Client: The target is human UPF0696 protein C11orf68: EDGFTAEHLAAEAMAADMDPWLVFDARTTPATELDAWLAKYPPSQVTRYGDPGSPNSEPVGWIAVYGQGYSPNSGDVQGLQAAWEALQTSGRPITPGTLRQLAITHHVLSGKWLMHLAPGFKLDHAWAGIARAVVEGQLQVAKVSPRAKEGGRQVICVYTDDFTDRLGVLEADSAIRAAGIKCLLTYKPDVYTYLGIYRANRWHLCPTLYESRFQLGGSARGSRVLDRANNVELT
The starting minibinder is: SETIEVTVTEETSPEEVAEEIVKALEEGAEKVRLTAYGREALERALEAIVIVAKRLGYRITVTIEKEDGKTIYTISLEKE

Structure prediction before any mutation:
């Protein structure tokens, strides 16, 4: 409907990151307070800019829950970005392996499972399940976008600390499924986000490393996970 | 219906295991089961599986099962 560009999407992401966040921080807040917080700030009701009748009167960029073990460390993002610019002028090939090595070298290893849900009970229920999993220690950090004025789907991001740790990523998928989530999940390393590499990019890189589909009665954890880079399906 | 069993430890070479798996599948094995004891062994087993997938050139399906402190992998061939 509207013609978003990669530059427009990046600017909107930066604005949300810079606006205030609504945070439940398990490191400083007792777990017994979580249910009241979730009831006060359901993501389907928290508005991006503080609309009348919403629980927030001011802009909200993100709603987040930090687990007991959360340690904020984005790595050397500035060095990563500088090395990326140098690489682009070097004539060397740009491949998924190149991005992986840059991320390792600069310690920008975080990534996230993403799910998109329409505003309403399903979104609020999914977020509540994820938030509880974070506070209980099965997940480390999650955030959900607030409701946009024009409507549309909202996103829940569930972070892992190292996208090169395949088992850690799979364990996060299992924890999400144990929280009752049945929708499609996709996994994107933060290195692609920091470098502004989205699905339509000139290097034909695929920022989505894994896809997870719910599967009842499977042998593992109730999901089928496709590793897109290596064409391996884990069940 | 033959199942080939391979034990993976934290000292196992993923490359050598991958060669063993590829050879077994080329010789007609229907399943390969890797037994890994502990998380580091599991990581080596997954690395071997990735090498196998790249060598074979088609999608493989891996089932991960945990059994009293060890992980059992069943490698199934699945064409796209």
């Amino acid at each position: 409907e509207d013609g978003f560009t990669a530059e427009h999407l990046a600017a909107e992401a930066m604005a949300a990151d810079m606006d205030p966040w609504l945070v439940f921080d398990a490191r400083t807040t007792p777990a017994t307070e979580l249910d009241a917080w979730l009831a006060k700030y359901p993501p389907s009701q928290v508005t991006r800019y503080g609309d009348p009748g919403s629980p927030n009167s001011e802009p909200v960029g993100w709603i987040a829950v930090y687990g007991q073990g959360y340690s904020p460390n984005s790595g050397d993002v500035q060095g990563l970005q500088a090395a990326w610019e140098a690489l682009q002028t070097s004539g060397r090939p740009i491949t998924p392996g190149t991005l992986r090595q840059l991320a390792i070298t600069h310690h920008v290893l975080s990534g996230k499972w993403l799910m998109h849900l329409a505003p309403g009970f399903k979104l609020d229920h999914a977020w509540a399940g994820i938030a509880r999993a974070v506070v209980e220690g099965q997940l480390q950090v999650a955030k959900v976008s607030p409701r946009a004025k024009e409507g549309g789907r909202q996103v829940i991001c569930v972070y892992t600390d190292d996208f090169t740790d395949r088992l850690g990523v799979l364990e996060a998928d299992s924890a999400i499924r144990a929280a009752g989530i049945k929708c499609l999940l996709t996994y994107k390393p933060d290195v692609y986000t920091y470098l502004g590499i989205y699905r339509a990019n000139r290097w034909h890189l695929c920022p989505t490393l894994y896809e997870s589909r719910f599967q009842l009665g499977g042998s593992a954890r109730g999901s089928r996970v496709l590793d897109r880079a290596n064409n391996v399906e884990l069940t | 219906s033959e199942t080939i069993e391979v034990t993976v430890t934290e000292e196992t070479s993923p490359e050598e295991v991958a060669e063993e798996i590829v050879k077994a599948l080329e010789e007609g094995a229907e399943k390969v089961r890797l037994t890994a004891y502990g998380r580091e062994a599991l990581e080596r087993a997954l690395e071997a599986i990735v090498i196998v997938a790249k060598r074979l050139g088609y999608r493989i399906t891996v089932t991960i099962e945990k059994e009293d402190g060890k992980t059992i992998y069943t490698i199934s061939l699945e064409k796209e």

Consultant: Every structure and outcome here is a model's prediction, with no experimental measurement behind it.

Client: What do L42I and V50I, in the binder's second helix, do?

Consultant: Predicted binding is improved, and this mutant becomes the incumbent. The starting design has no reliable placement on the target, whereas this one settles with Ile50 against the target's Asn230. Ile42 makes no lasting contact. The extra reach of isoleucine over valine may help, but the two mutations are not separated.

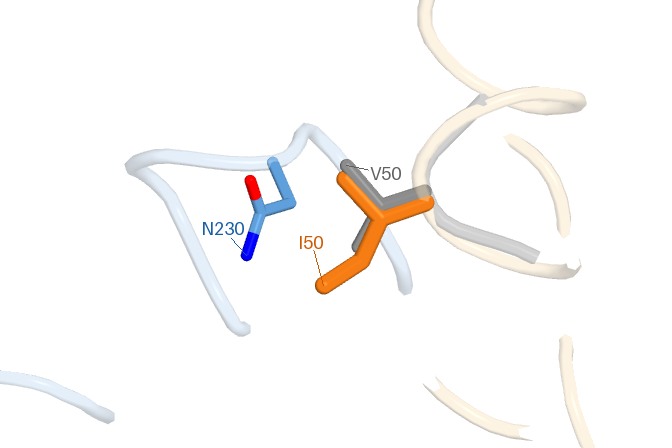
V50I beside target Asn230, with the old binder overlaid on the new pose, the old side chain gray, the new one orange and target residues blue. Each close-up shows one of several predicted models, with close polar atoms joined by dashes; the discussion ignores those that don't recur across predictions.

Client: And I60F with V62I, in the third strand?

Consultant: That mutant comes out behind in the prediction. Binder Ile60 and Val62 both rest against target Val232, and their stretch of backbone hydrogen-bonds to that of target Glu233 and Thr235. The mutant has no dependable pose, so perhaps larger side chains crowd this strand pairing.

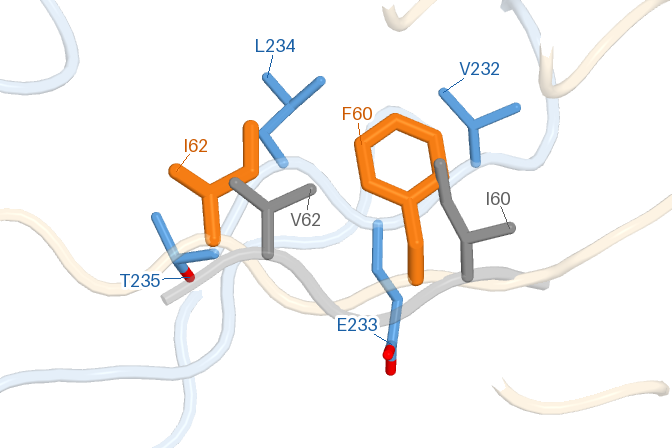
I60F and V62I, overlaid, with target Val232, Glu233, Leu234 and Thr235.

Client: What about I60Q and T61Y in the same strand?

Consultant: It is inferior by the score, and its placement becomes uncertain. Glutamine puts a polar group where Ile60 meets the target's hydrophobic Val232, while bulky tyrosine replaces a threonine that only grazes target Glu233 and Thr235. Either could be responsible.

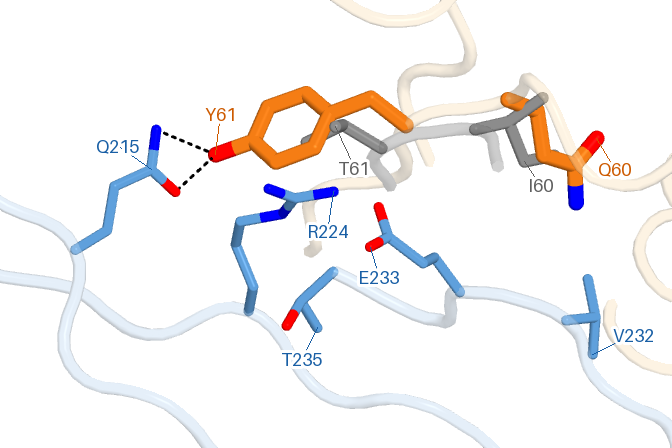
I60Q and T61Y, overlaid, with target residues including Val232, Glu233 and Thr235.

Client: How about E47Y in the second helix, with R59T in the loop after it?

Consultant: Predicted binding is reduced. Binder Glu47 has no stable contact, but Arg59 lies against target Leu226 and Asn231 and hydrogen-bonds to the latter. Losing that long side chain is a plausible reason why no clear pose remains, though Tyr47 may contribute.

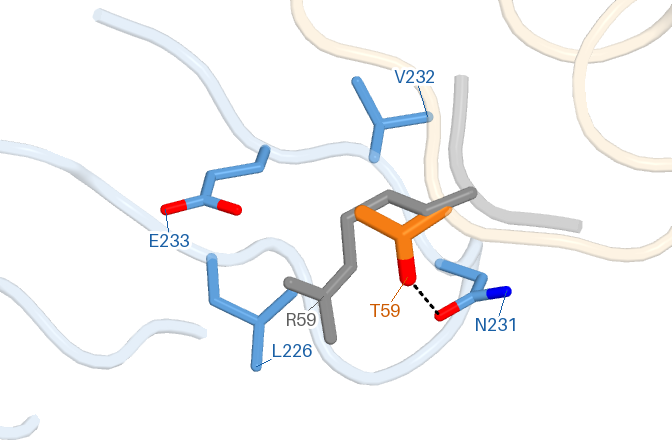
R59T with target Leu226, Asn231, Val232 and Glu233.

Client: What happens with K66L and E67R, further along the third strand?

Consultant: The incumbent stays ahead in the prediction. Its Lys66 touches target Leu167, while Glu67 has no regular partner. Leucine might seem a natural match for Leu167, yet the mutant cannot be placed reliably, and the contacts do not show which mutation is responsible.

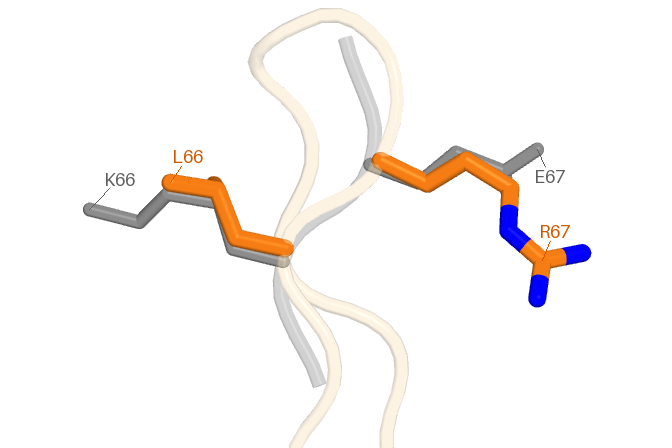
K66L and E67R, overlaid, with no target residue near enough to draw.

Client: And L46M with I50L, in the second helix?

Consultant: This mutant is far superior by the score and takes over as incumbent. Binder residue 46 still meets target Arg166, and residue 50 still meets target Asn230. Flexible methionine or the different branching of leucine may fit better, but the unchanged partners do not explain so large a gain.

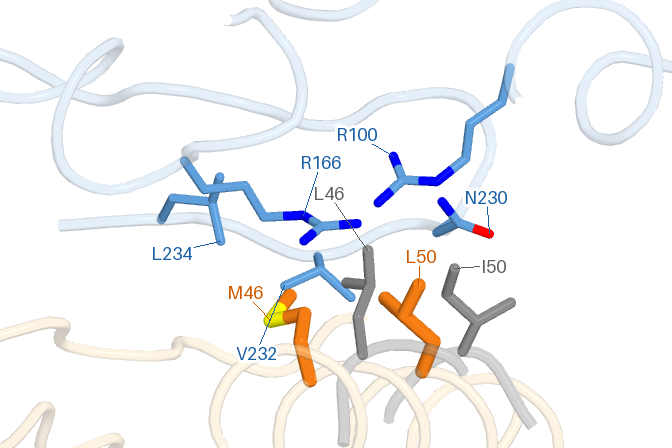
L46M and I50L with target residues including Arg166 and Asn230.

Client: What of R59F and I60L, where the loop enters the third strand?

Consultant: Predicted binding is sharply reduced, and no convincing pose survives. Phenylalanine's side chain cannot hydrogen-bond to target Asn231 as arginine's can, and leucine alters the shape presented to target Val232. Both could unsettle the strand pairing.

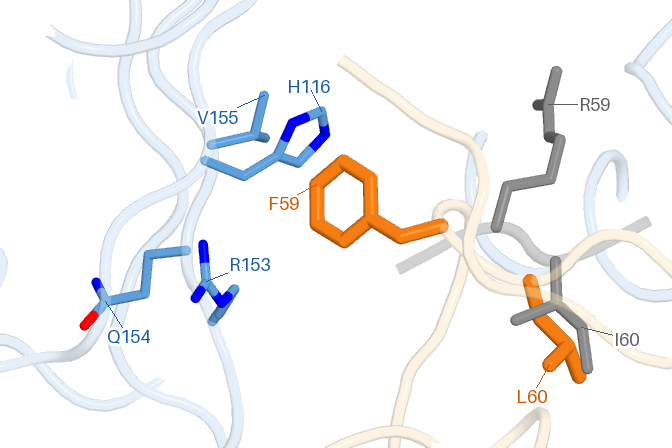
R59F and I60L, overlaid, with target His116, Arg153, Gln154 and Val155.

Client: Suppose M46L and L50I are combined with T71V, in the fourth strand?

Consultant: That comes out far behind in the prediction. It undoes the helpful pair facing target Arg166 and Asn230, which probably accounts for much of the drop. However, Leu46 and Ile50 support a defined pose in the earlier mutant and none here, so T71V may matter too, although binder Thr71 has no consistent target contact.

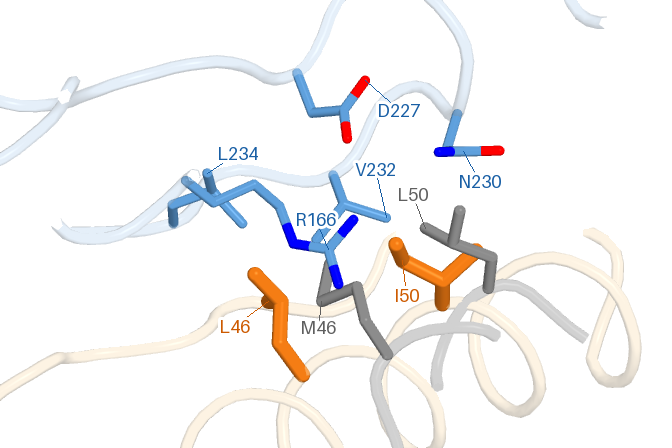
M46L and L50I with target residues including Arg166, Asn230 and Val232.

Client: And M46L with L50F?

Consultant: Predicted binding is improved, giving a new incumbent. Where Leu50 meets only target Asn230, Phe50 also reaches Arg166, Asp227 and Val232. Binder Leu46 touches target Arg166 and Leu167, while binder Arg59 loses its hydrogen bond to Asn231. Only Phe50 distinguishes this mutant from the earlier incumbent with Leu46 and Ile50, so it earns the credit, probably because its broad ring covers more surface.

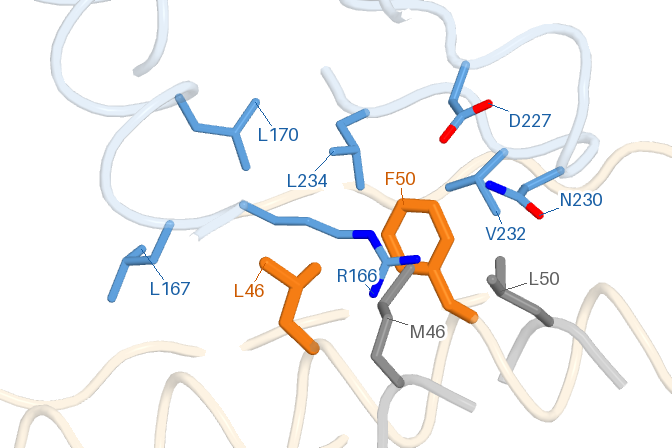
M46L and L50F with target residues including Arg166, Leu167, Asp227, Asn230 and Val232.

Client: What do R59V, I60Y and I64S do along the loop and third strand?

Consultant: The result is far inferior by the score, with no settled placement. In the incumbent, Arg59 lies against target Leu226 and Asn231, Ile60 against Val232, and Ile64 against Arg221 and Leu234. Valine removes a positive charge near target Arg228, but any relief seems outweighed, perhaps by lost packing at 59 and 64 or crowding at 60.

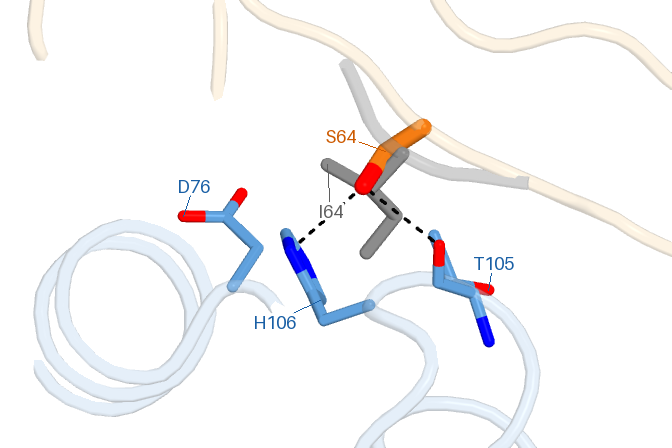
I64S, overlaid, with target Asp76, Thr105 and His106.

Client: How does the set F50Q, Y58N, I60Q and I64Q fare?

Consultant: Predicted binding is greatly reduced, and the pose is again undefined. The binder's loop residue Tyr58 only brushes target Asn231, but Phe50, Ile60 and Ile64 together cover target Val232 and Leu234. Polar amides are probably poor partners for that hydrophobic surface, though no single mutation can be blamed.

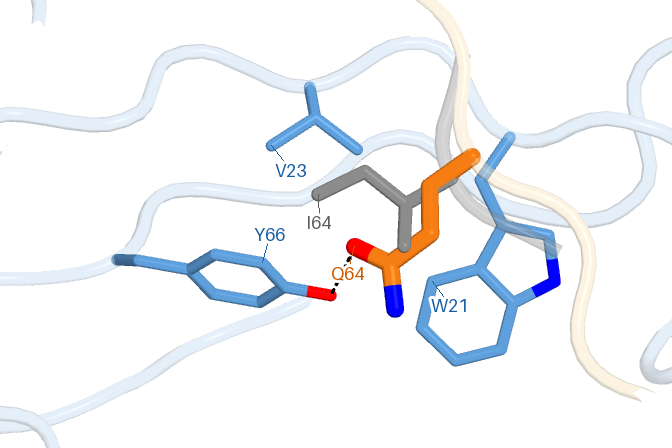
I64Q, overlaid, with target Trp21, Val23 and Tyr66.

Client: What about L46W, F50I, I51W and V52A, all in the second helix?

Consultant: This mutant comes out slightly ahead in the prediction and becomes the incumbent. The binder shifts: Trp46 keeps target Arg166 and trades Leu167 for Leu234, while Ile50 retains only Asn230. Positions 51 and 52 make no lasting contact before or after.

Binder Arg39 gives up a salt bridge with target Glu171 for one with Asp162, plus a hydrogen bond to Thr164. Binder Glu43 gains a salt bridge with target Arg100, and binder Arg39 and Ile42 both leave Leu167. The large ring at 46 may compensate for the one lost at 50, but the effects are entangled.

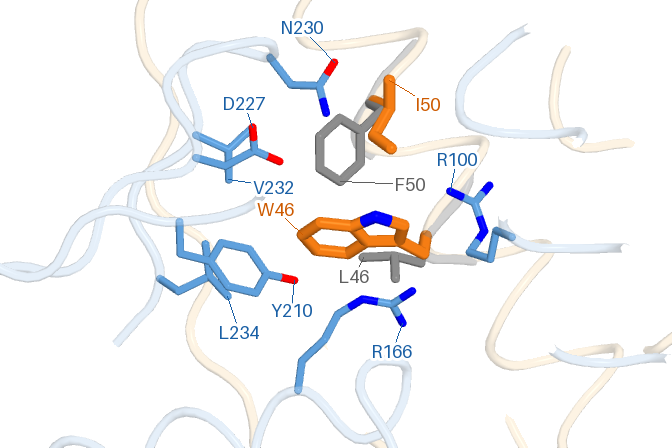
L46W and F50I, overlaid, with target residues including Arg100, Arg166, Asn230 and Leu234.

Client: And W51I alone?

Consultant: It is slightly superior by the score and is carried forward. Neither residue at this helix position holds a target contact, so the interface does not explain the gain. Trp51 is evidently unnecessary for the preceding improvement.

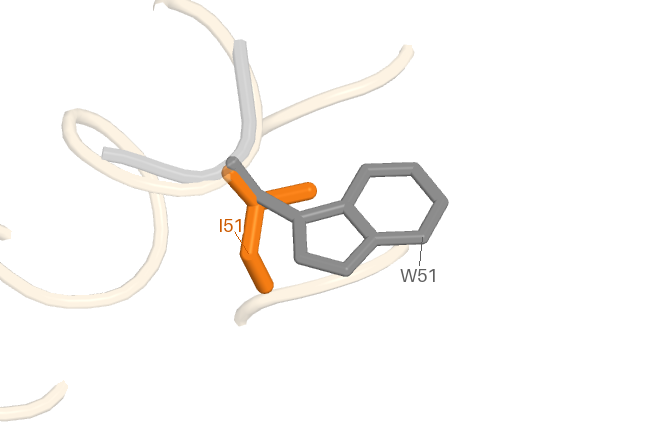
W51I, with no target residue within drawing range.

Client: What does T71L do in the fourth strand?

Consultant: Predicted binding is essentially unchanged, so the incumbent stays. Neither threonine nor leucine engages the target steadily. A backbone hydrogen bond between binder Ile60 and target Asn231 disappears without evident cost.

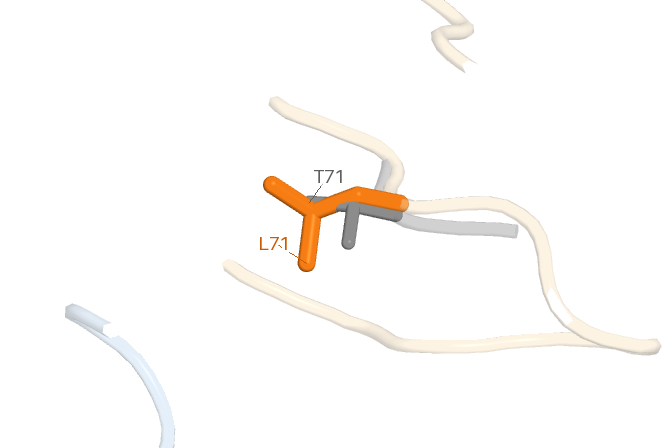
T71L, with no target residue close enough to show.

Client: And K66R, in the third strand?

Consultant: It comes out about level in the prediction and is not kept. Lys66 now only skims target Leu167, whereas Arg66 rests against it and forms a salt bridge with target Asp165. The backbone bond from binder Ile60 to target Asn231 is lost here too. An attractive new contact need not improve the whole design.

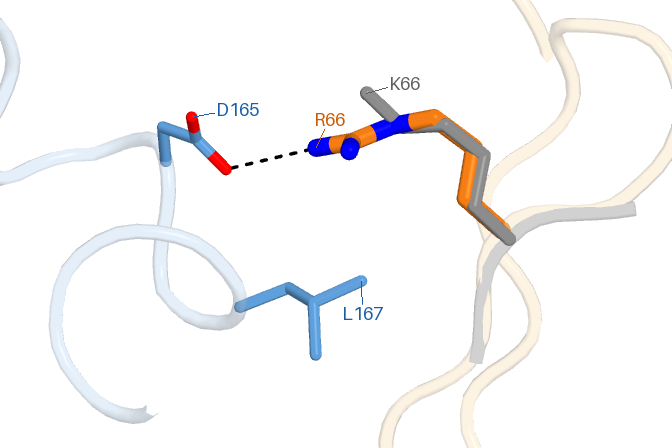
K66R with target Asp165 and Leu167.

Client: What if T61V accompanies K66R?

Consultant: Predicted binding is slightly improved, and both mutations are kept. Arg66 again engages target Asp165 and Leu167, while Val61 sits against target Glu233, which threonine only grazes. Since K66R alone is neutral, valine appears to tip the balance, perhaps because it suits a strand and packs against the carbon portion of the glutamate.

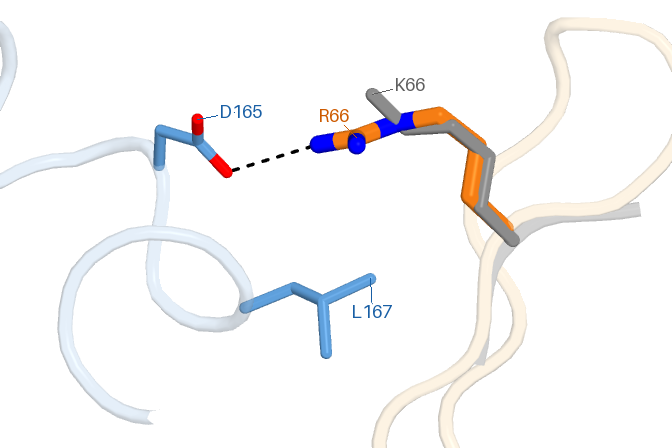
K66R in the double mutant, beside target Asp165 and Leu167.

Client: Which design is best overall?

Consultant: That last mutant, which is far superior to the start by the score. It carries L42I, L46W, V50I, V52A, T61V and K66R: SETIEVTVTEETSPEEVAEEIVKALEEGAEKVRLTAYGREAIERAWEAIIIAAKRLGYRIVVTIEREDGKTIYTISLEKE

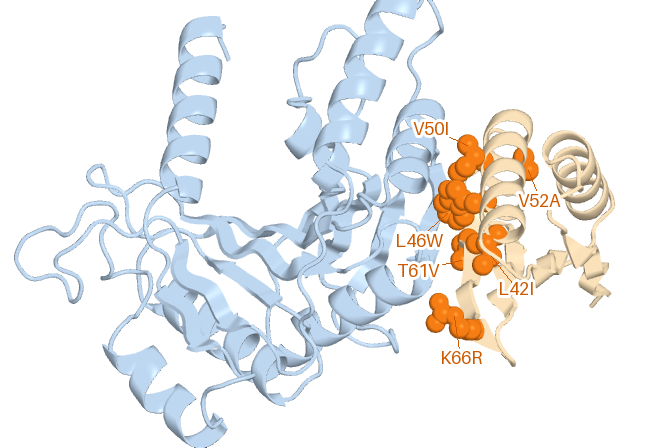
The whole final complex, with the target pale blue, the binder pale orange and side chains that differ from the start as orange spheres.

Client: So what does this target want from a binder?

Consultant: The predictions favor a strand whose backbone at 60, 62 and 64 pairs with target Asn231, Glu233 and Thr235. Its side chains are branched and hydrophobic: Ile60 and Val62 on target Val232, Val61 on Glu233, and Ile64 on Arg166, Leu167 and Leu234.

Alongside it, they favor a helix with hydrophobic residues at 46 and 50, facing target Arg166 and Asn230, with an aromatic ring at one of the two in the leading designs. Complementary charges surround this core: binder Arg39 with target Asp162, Glu43 with Arg100 and Arg166, Arg66 with Asp165, and Glu78 with Arg224. Binder Arg59 and Tyr73 add hydrogen bonds to target Asn231 and Arg166, respectively.

The predictions disfavor replacing Arg59 or Ile60, or making position 64 polar. Every such mutant loses its defined pose, though each carries other mutations too, so the warning is firmer for that stretch than for any single residue.